Interviewer: The target is a helix-turn-helix transcriptional regulator from Bacillota: MENRIKNLRKPFGLSQHRLGKRSGVTRKTINRIETENTVPTLNVTNDIANALGVCICQVFDLDGTGHYKCLNCNCGNN

The starting antibody Fv, numbered sequentially along its heavy (H:) and light (L:) chains, is: VH: EVQLQQSGPELVKPGASVKISCKASGYGEYISQFNWMKQSPEKSLEWIGEINFRRGTTTDNQKFKAKATLTVDKSSSTAYMQLKSLTSEDSAVYYCARNHGRYWGQGTSVTVSS VL: DIVLTQSPASLAVSLGQRATISCRASESLEFEDHDVLQWYQQKPGQPPKVLIYAASILASGVPARFSGSGSGTDFSLNIHPVEEDDIAMYFCQQFYDDTYTFGGGTKLEIK

The predicted pose of the binder on its target:
């Protein structure tokens, strides 16, 4: 699953370790998700989005288009 | 379009406690960590701590650990900060903020007078 | 804690001139390929407003006459040309460690 985790965390000093602590998962889990080597559960996906402070659609390419927006609502539209 | 609405000004006596609220509203943004800052009239901003809104876990500045308690109410999208054992040194404007300082509340003035 | 030292404490600049505000960190703020420092403007009676994040990236809706530069421990906020609307306090803040700290602030006035 394509994602923008790296682009969203780096400018604010969030290492994979610090993001993991805020998300309730290990750094290894963050790295596997960030590098597309695993697909996160819904709870982990939601925890990461909350830790980054943005809508889940802005973090993950949920519809496969690479636009990072939800066609059914305004989230990720910005 | 995220808005943070804080509770109104507080005038209190030394030794009292006060609880400041910060209600988040707005469209299209996830509720993230709430951060709390203190701004004294002649001092820079000081970071008090942050609370993860979803998990309720906190990271505190050790300087404020005994002074401030951070909580959240998920149902009302509101974060709270309780300041206890107030002294004149606690007189300040207190801010909540989100998204690495992208969104700030309007501030809550706390005045501690004998 | 990382100490941020701003200079000058106050600055008077003629309209249309350049204002330069310095922020020096007691430790490097470099995180991977970014310097994690933010600049804020605060007008009287208002909360702070972010101008620059990651040392040099202009925040959305902020005029291009604001710019940030520097790396490691030495950072600058530049305002050129200075306009009357820029009368405010300016602060730097670091996000490098978990105990966030602010600079002491710089007051900008028009002479």
């Amino acid at each position: 699953m394509e994602n923008r985790i790296k682009n969203l965390r780096k400018p604010f000093g969030l290492s994979q370790h610090r993001l993991g602590k805020r998300s309730g998962v290990t750094r290894k889990t963050i790295n596997r998700i960030e590098t597309e080597n695993t697909v996160p559960t819904l709870n982990v996906t939601n925890d990461i989005a909350n830790a980054l402070g943005v809508c889940i659609c802005q973090v993950f390419d949920l519809d496969g288009t690479g636009h990072y927006k939800c066609l059914n609502c305004n989230c990720g539209n910005n | 379009e995220v808005q943070l609405q804080q509770s109104g000004p507080e005038l209190v006596k030394p030794g009292a406690s006060v609880k400041i609220s910060c209600k988040a509203s707005g469209y299209g943004e996830y509720i993230s960590q709430f951060n709390w800052m203190k701004q004294s009239p002649e001092k820079s901003l000081e970071w008090i701590g942050e609370i993860n809104f979803r998990r309720g876990t906190t990271t505190d500045n050790q300087k404020f650990k005994a002074k401030a308690t951070l909580t959240v109410d998920k149902s009302s999208s509101t974060a709270y900060m309780q300041l206890k054992s107030l002294t004149s040194e606690d007189s300040a404007v207190y801010y909540c903020a989100r998204n690495h300082g992208r969104y700030w509340g309007q501030g809550t003035s706390v005045t501690v007078s004998s | 804690d990382i100490v941020l030292t701003q200079s000058p404490a106050s600055l008077a600049v003629s309209l249309g001139q350049r204002a330069t505000i310095s922020c020096r960190a007691s430790e490097s703020l470099e995180f991977e390929d970014h310097d994690v420092l933010q600049w804020y403007q605060q007008k009287p009676g208002q909360p702070p407003k972010v101008l620059i994040y990651a040392a040099s990236i202009l925040a959305s809706g902020v005029p291009a006459r604001f710019s940030g530069s520097g790396s490691g421990t030495d950072f600058s906020l530049n305002i050129h040309p200075v306009e009357e609307d820029d009368i405010a306090m300016y602060f730097c803040q670091q996000f490098y460690d978990d105990t966030y700290t602010f600079g002491g602030g710089t007051k900008l006035e028009i002479k």

Designer: Every structure and outcome here is computed, and none is measured in a lab.

Interviewer: Would L:H34F with L:Y100A hurt how the binder sticks?

Designer: No, likely no real effect. In CDR-L1, phenylalanine lies against the target's K10 and P11 just as histidine does. In CDR-L3, alanine gives up the tyrosine's hydrogen bond to target R22, so that bond may be dispensable, unless the other mutation compensates. The starting design remains the reference.

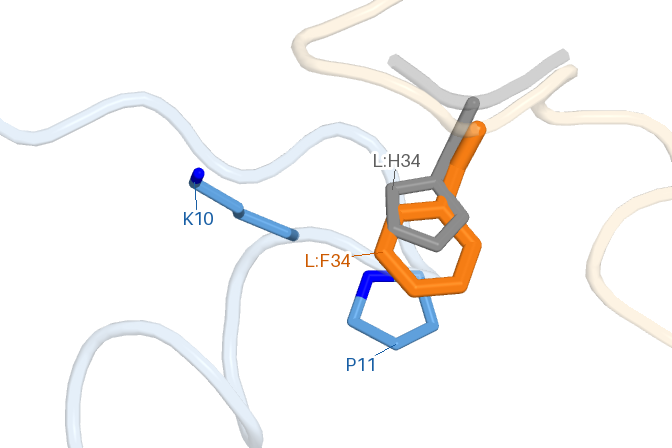
L:H34F beside target K10 and P11, with the old side chain gray, the new one orange and the target's residues blue. Throughout, dashed lines are the polar contacts of just the one model drawn; the description keeps to bonds found in a majority of the models.

Interviewer: Comment on whether L:F31L with L:Y53I favours or disfavours binding.

Designer: It disfavours predicted binding. L:F31 in CDR-L1 spans target K10, G13, L14 and S15, whereas leucine reaches only G13. The framework residue L:Y53 covers target P11 and F12, and isoleucine keeps only F12. Both mutations trade a broad ring for a smaller branched group, which probably leaves this loop less well covered.

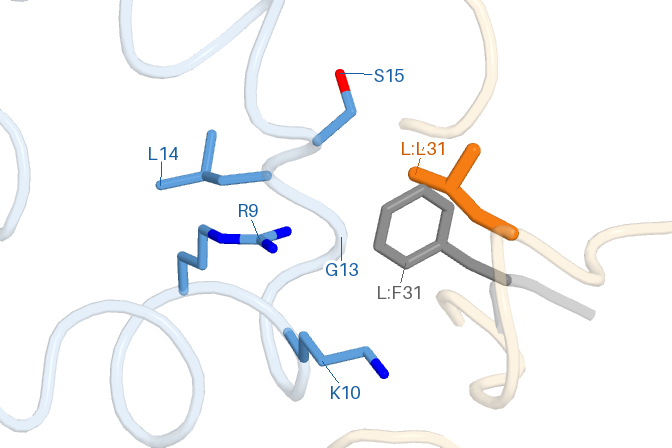
L:F31L with target R9, K10, G13, L14 and S15.

Interviewer: Do H:Y30V, H:Q33N and H:R55F reduce the binder's hold?

Designer: No, the modelled hold becomes firmer, and this mutant becomes the reference. Valine in CDR-H1 keeps the tyrosine's contacts with target N50 and V54, drops A49, C55 and I56, and adds G53. H:N33 stays peripheral. In CDR-H2, phenylalanine extends arginine's contact with target G24 to S23, and removes a positive charge near a basic helix. Elsewhere, H:R102 meets target N78 and L:D98 gains a salt bridge to target R22. No single mutation can take the credit.

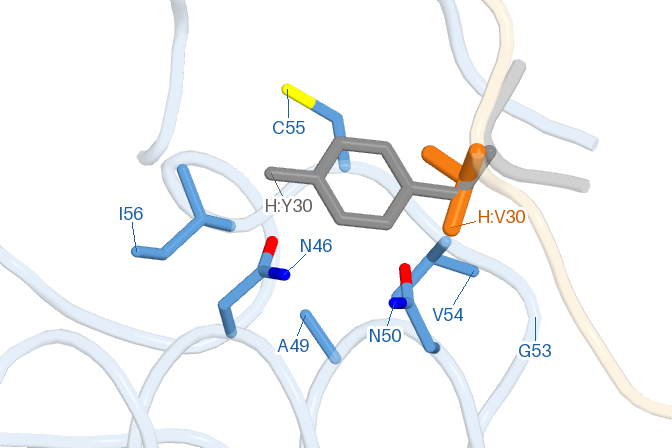
H:Y30V with target N50 and the stretch from G53 to I56.

Interviewer: Would H:G28L with L:Y53N hurt binding?

Designer: Yes, it's predicted to hurt. Neither residue at H:28 makes lasting contact with the target. Asparagine at L:53 keeps target F12 but loses P11, as isoleucine does, suggesting that the tyrosine ring is what spans the two. The contacts of H:R102 with target N78 and L:Y100 with target R22 also weaken or disappear.

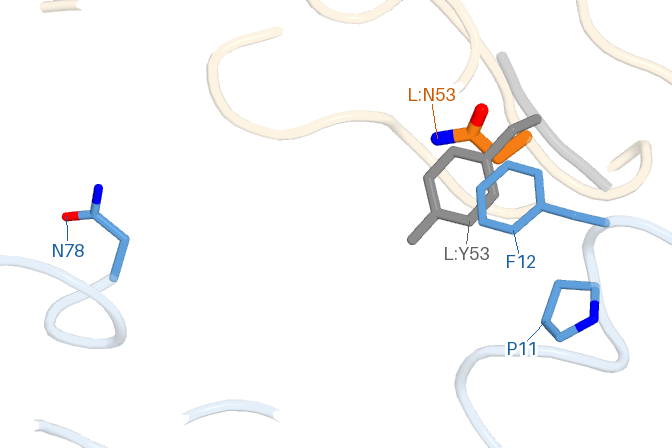
L:Y53N with target P11, F12 and N78.

Interviewer: Do H:E50D and L:F31V favour or disfavour binding?

Designer: They strongly disfavour it in the prediction, which no longer places the binder reliably. In the reference, H:E50 in CDR-H2 forms a salt bridge with target R22, and L:F31 covers the target's K10 and G13 to S15. Aspartate keeps the charge with less reach, and valine offers far less surface than a ring. Either could matter, but there are no trustworthy new contacts to inspect.

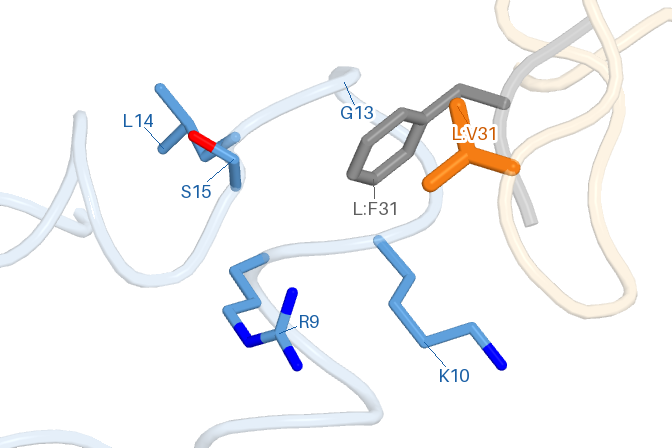
L:F31V with target R9, K10, G13, L14 and S15.

Interviewer: Is the hold reduced by H:Y27L with L:A54R?

Designer: Yes, the predicted hold is greatly reduced, with no dependable binding arrangement. H:Y27 only grazes target N74 in the reference, while L:A54 in CDR-L2 sits against target P11. A long, charged arginine may not fit where a methyl group does, especially near the target's positive K10.

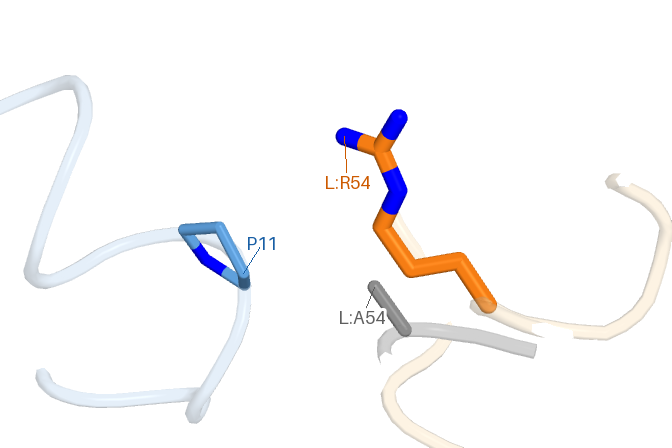
L:A54R with target P11.

Interviewer: Would H:Y27H with L:A54L hurt?

Designer: Yes, it's predicted to hurt badly, and again the binder's placement is uncertain. Leucine is uncharged, so crowding at target P11 would explain both L:54 variants better than charge alone. However, both mutants also replace H:Y27, which could matter more than its light touch on target N74 suggests.

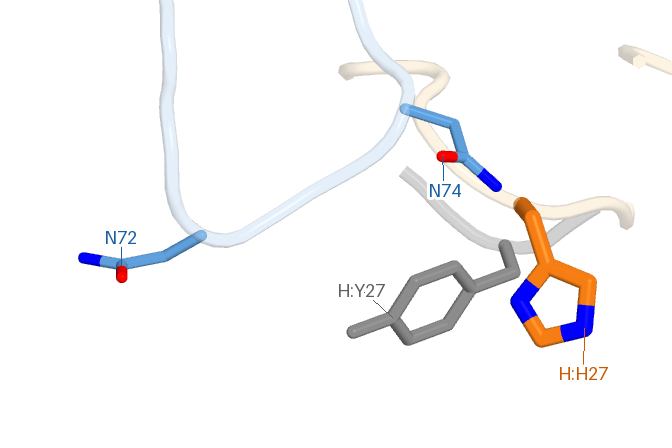
H:Y27H with target N72 and N74.

Interviewer: Comment on the binding effect of H:V30Y, H:N99R and L:Y100F.

Designer: They disfavour computed binding. The restored tyrosine at H:30 reaches target C55 and I56, hydrogen-bonding to the I56 backbone, but gives up G53. Arginine in CDR-H3 keeps the asparagine's hydrogen bond to the target's G53 backbone. Phenylalanine lacks the hydroxyl that bonds to target R22, and L:D98 loses its salt bridge there too. A new hydrogen bond in one place need not improve the whole interface.

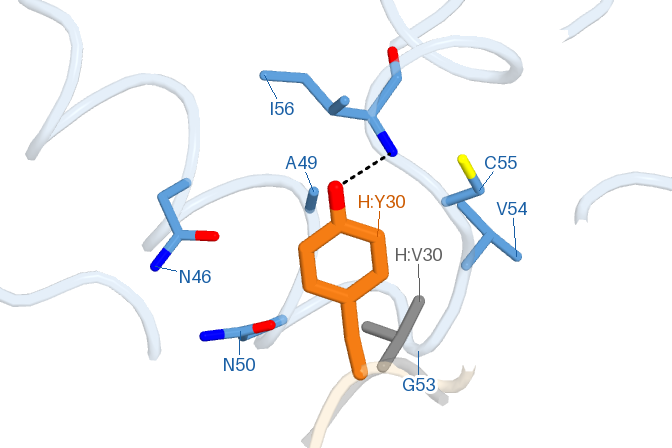
H:V30Y with target N50 and G53 to I56.

Interviewer: Do H:G28K, H:F55N and H:N99T loosen the hold?

Designer: Yes, the expected hold is much weaker. Lysine at H:28, like glycine, finds no steady partner. Asparagine at H:55 loses the ring's contact with target S23 and G24. Threonine at H:99 still bonds to the target's G53 backbone but no longer nestles against it, and the bond from L:Y100 to target R22 goes. Lost surface contact is a plausible cause, despite a new bond from H:H100 to the target's L52 backbone.

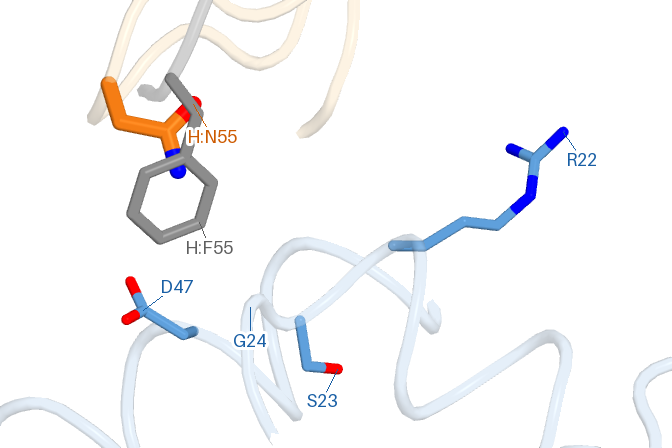
H:F55N with target R22, S23, G24 and D47.

Interviewer: Would H:I31D with H:N99W hurt how it sticks?

Designer: Yes, the prediction worsens. H:I31 in CDR-H1 bonds through its backbone to target N50, while aspartate merely brushes the target from N50 to G53. Tryptophan retains the G53 contacts, but the binder shifts, perhaps to accommodate its bulk. L:Y53 loses target P11, and L:Y96 loses its backbone bond to target R18.

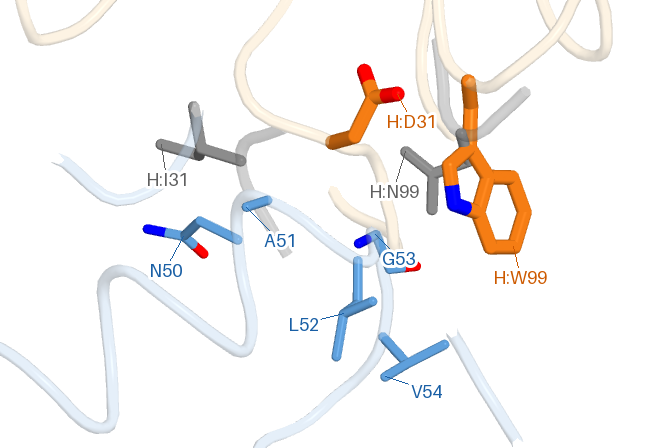
H:N99W and H:I31D with target N50 to V54.

Interviewer: Do H:H100E and L:F31Y favour or disfavour binding?

Designer: They disfavour predicted binding by a large margin. In CDR-H3, histidine rests on target F12, whereas glutamate touches L14 and forms a salt bridge with R22. Tyrosine at L:31 keeps only target S15. The binder moves, gaining salt bridges to target R18 and K21 but losing the contacts between H:N99 and target G53. Extra charge pairs apparently cannot replace the original fit.

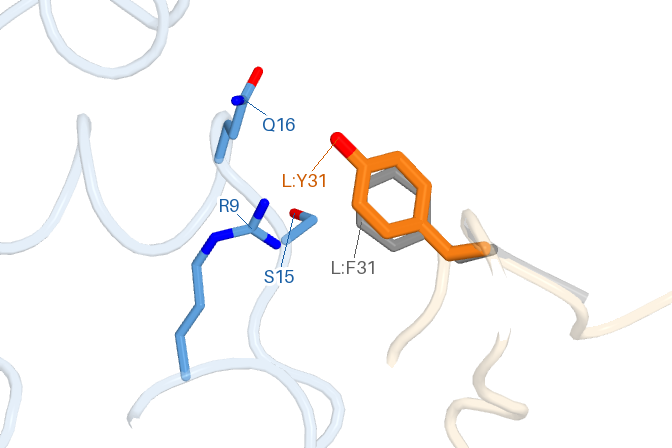
L:F31Y with target R9, S15 and Q16, the old binder laid onto the new pose.

Interviewer: Does H:I31T with L:D98E reduce the hold?

Designer: No, the modelled hold is about the same, and the reference stays. Threonine loses the backbone bond to target N50. In CDR-L3, glutamate touches target R18 without aspartate's salt bridges to R18 and R22, and the backbone bonds from L:F95 and L:Y96 to R18 go too. The contacts don't explain why this costs so little.

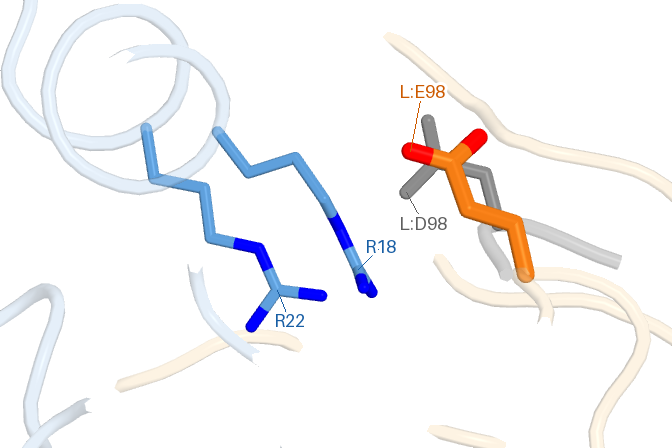
L:D98E with target R18 and R22.

Interviewer: Would H:V30I with L:F31V hurt?

Designer: Yes, it's predicted to hurt a great deal. Isoleucine at H:30 keeps target V54 but loses N50 and G53. Valine at L:31 only skims target K10, and L:Y53 loses target P11. Every mutant replacing L:F31 fares worse, so phenylalanine looks well suited to this loop, although another mutation always accompanies the change.

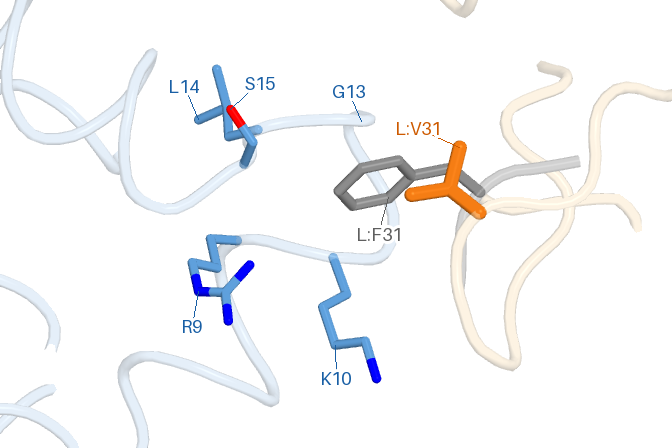
L:F31V with target R9, K10 and G13 to S15.

Interviewer: Comment on whether H:S32L with H:R102A favours binding.

Designer: It disfavours binding in the model. Serine in CDR-H1 lightly touches target N50 and G53, and the larger leucine makes no consistent contact. H:R102 in CDR-H3 lies along N78, the target's last residue, and bonds to its backbone. Alanine has neither the reach nor the donor groups for that.

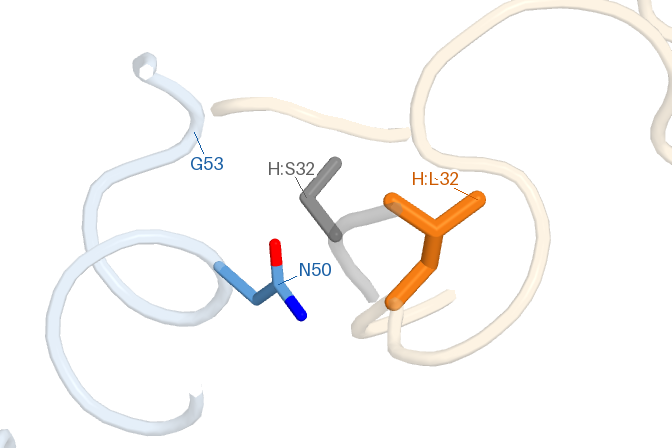
H:S32L with target N50 and G53.

Interviewer: Is the hold reduced by H:R102S with L:Y100S?

Designer: Yes, the computed hold is reduced. The short serines lose the bonds to target N78 and R22 respectively, and L:Y53 slips off target P11. Since the mutant carrying L:Y100A shows little change, I suspect the arginine more, though that comparison uses an earlier reference.

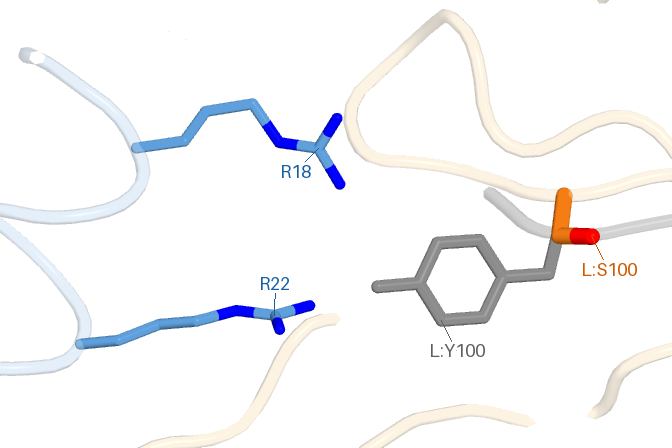
L:Y100S with target R18 and R22.

Interviewer: Would H:G28L, H:R102H and L:F95S hurt binding?

Designer: Yes, they're expected to hurt. H:28 still contributes no direct contact, and histidine at H:102 fails to engage target N78, like alanine and serine. In CDR-L3, serine bonds to the target's F12 backbone, replacing the bond from L:F95's backbone to target R18. L:D33 also loses its salt bridge to target K10. The repeated declines without H:R102 suggest its reach is useful.

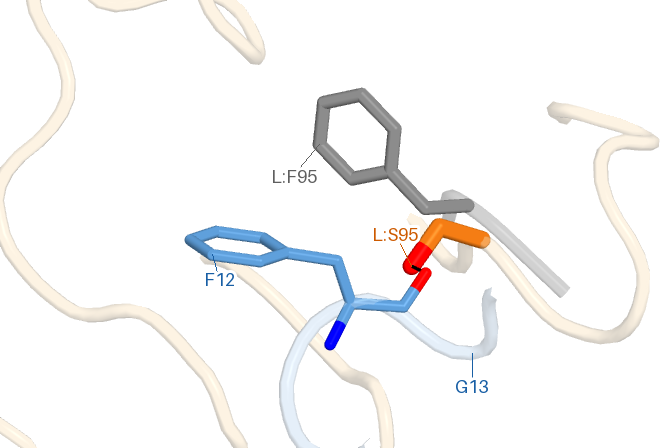
L:F95S with target F12 and G13.

Interviewer: Do L:H34Y and L:F95L favour or disfavour binding?

Designer: They favour predicted binding, and this mutant becomes the reference. Tyrosine keeps histidine's contacts with target K10 and P11. Leucine preserves the backbone bond to target R18 and adds nonpolar contact with F12, while H:E50 settles against target R22. The salt bridge from L:D33 to target K10 is lost. Better coverage of F12 may explain the gain, but the two mutations are not separated.

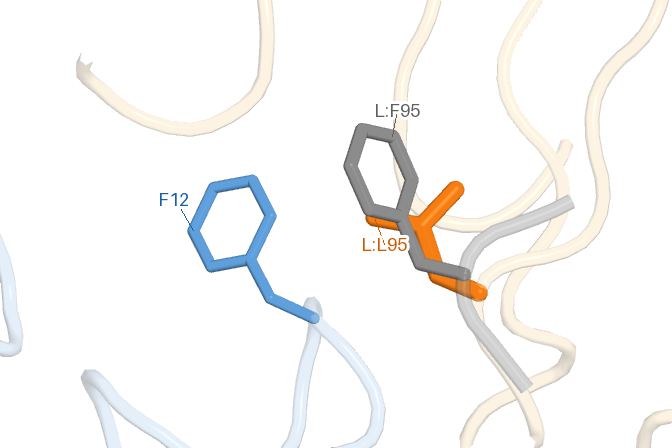
L:F95L with target F12.

Interviewer: Do H:E29Y, H:I31S and H:T57I reduce the hold?

Designer: Yes, the predicted hold is reduced. H:29 has no stable target contact before or after. Isoleucine at H:57 in CDR-H2 newly touches target K21, but serine at H:31 loses the backbone bond to target N50, and L:L95 loses its own to target R18. Similar losses cost little in the H:I31T mutant, so the cause is unclear.

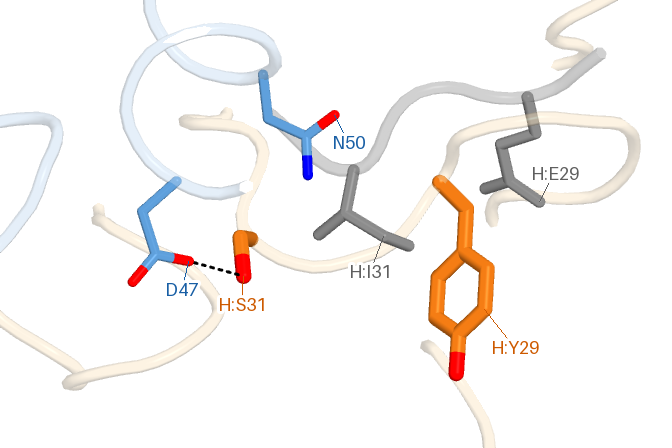
H:I31S and H:E29Y with target D47 and N50, the old binder laid onto the new pose.

Interviewer: Which design comes out best overall?

Designer: The one carrying H:Y30V, H:Q33N, H:R55F, L:H34Y and L:F95L. It is predicted to bind far better than the start, with moderate confidence in its interface. Its sequence is: VH: EVQLQQSGPELVKPGASVKISCKASGYGEVISNFNWMKQSPEKSLEWIGEINFRFGTTTDNQKFKAKATLTVDKSSSTAYMQLKSLTSEDSAVYYCARNHGRYWGQGTSVTVSS VL: DIVLTQSPASLAVSLGQRATISCRASESLEFEDYDVLQWYQQKPGQPPKVLIYAASILASGVPARFSGSGSGTDFSLNIHPVEEDDIAMYFCQQLYDDTYTFGGGTKLEIK

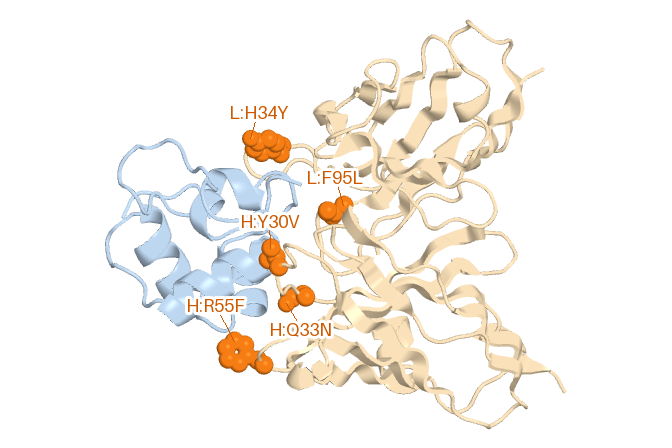
The final complex, with the target pale blue, the binder pale orange and side chains that differ from the start as orange spheres.

Interviewer: What does this target want from a binder?

Designer: The predictions favour close, largely nonpolar coverage of the target's K10 to S15: phenylalanine at L:31, rings at L:34, L:53 and H:100, leucine at L:95 and a small residue at L:54. Around that patch, they favour acidic partners for the target's basic residues, with L:E32 facing R9 and K10, H:E50 facing R22 and L:D98 facing R18, although the last salt bridge appears dispensable.

On the heavy chain, they favour compact valine at H:30 against target V54, phenylalanine at H:55 over target G24, asparagine at H:99 by target G53 and a long arginine at H:102 reaching target N78. H:R54 supplies a positive partner for target D47.

They argue against replacing L:F31 or L:Y53, enlarging L:A54, shortening H:R102, or adding salt bridges at the expense of the existing fit. Because every mutant combines mutations, each of these preferences remains an inference.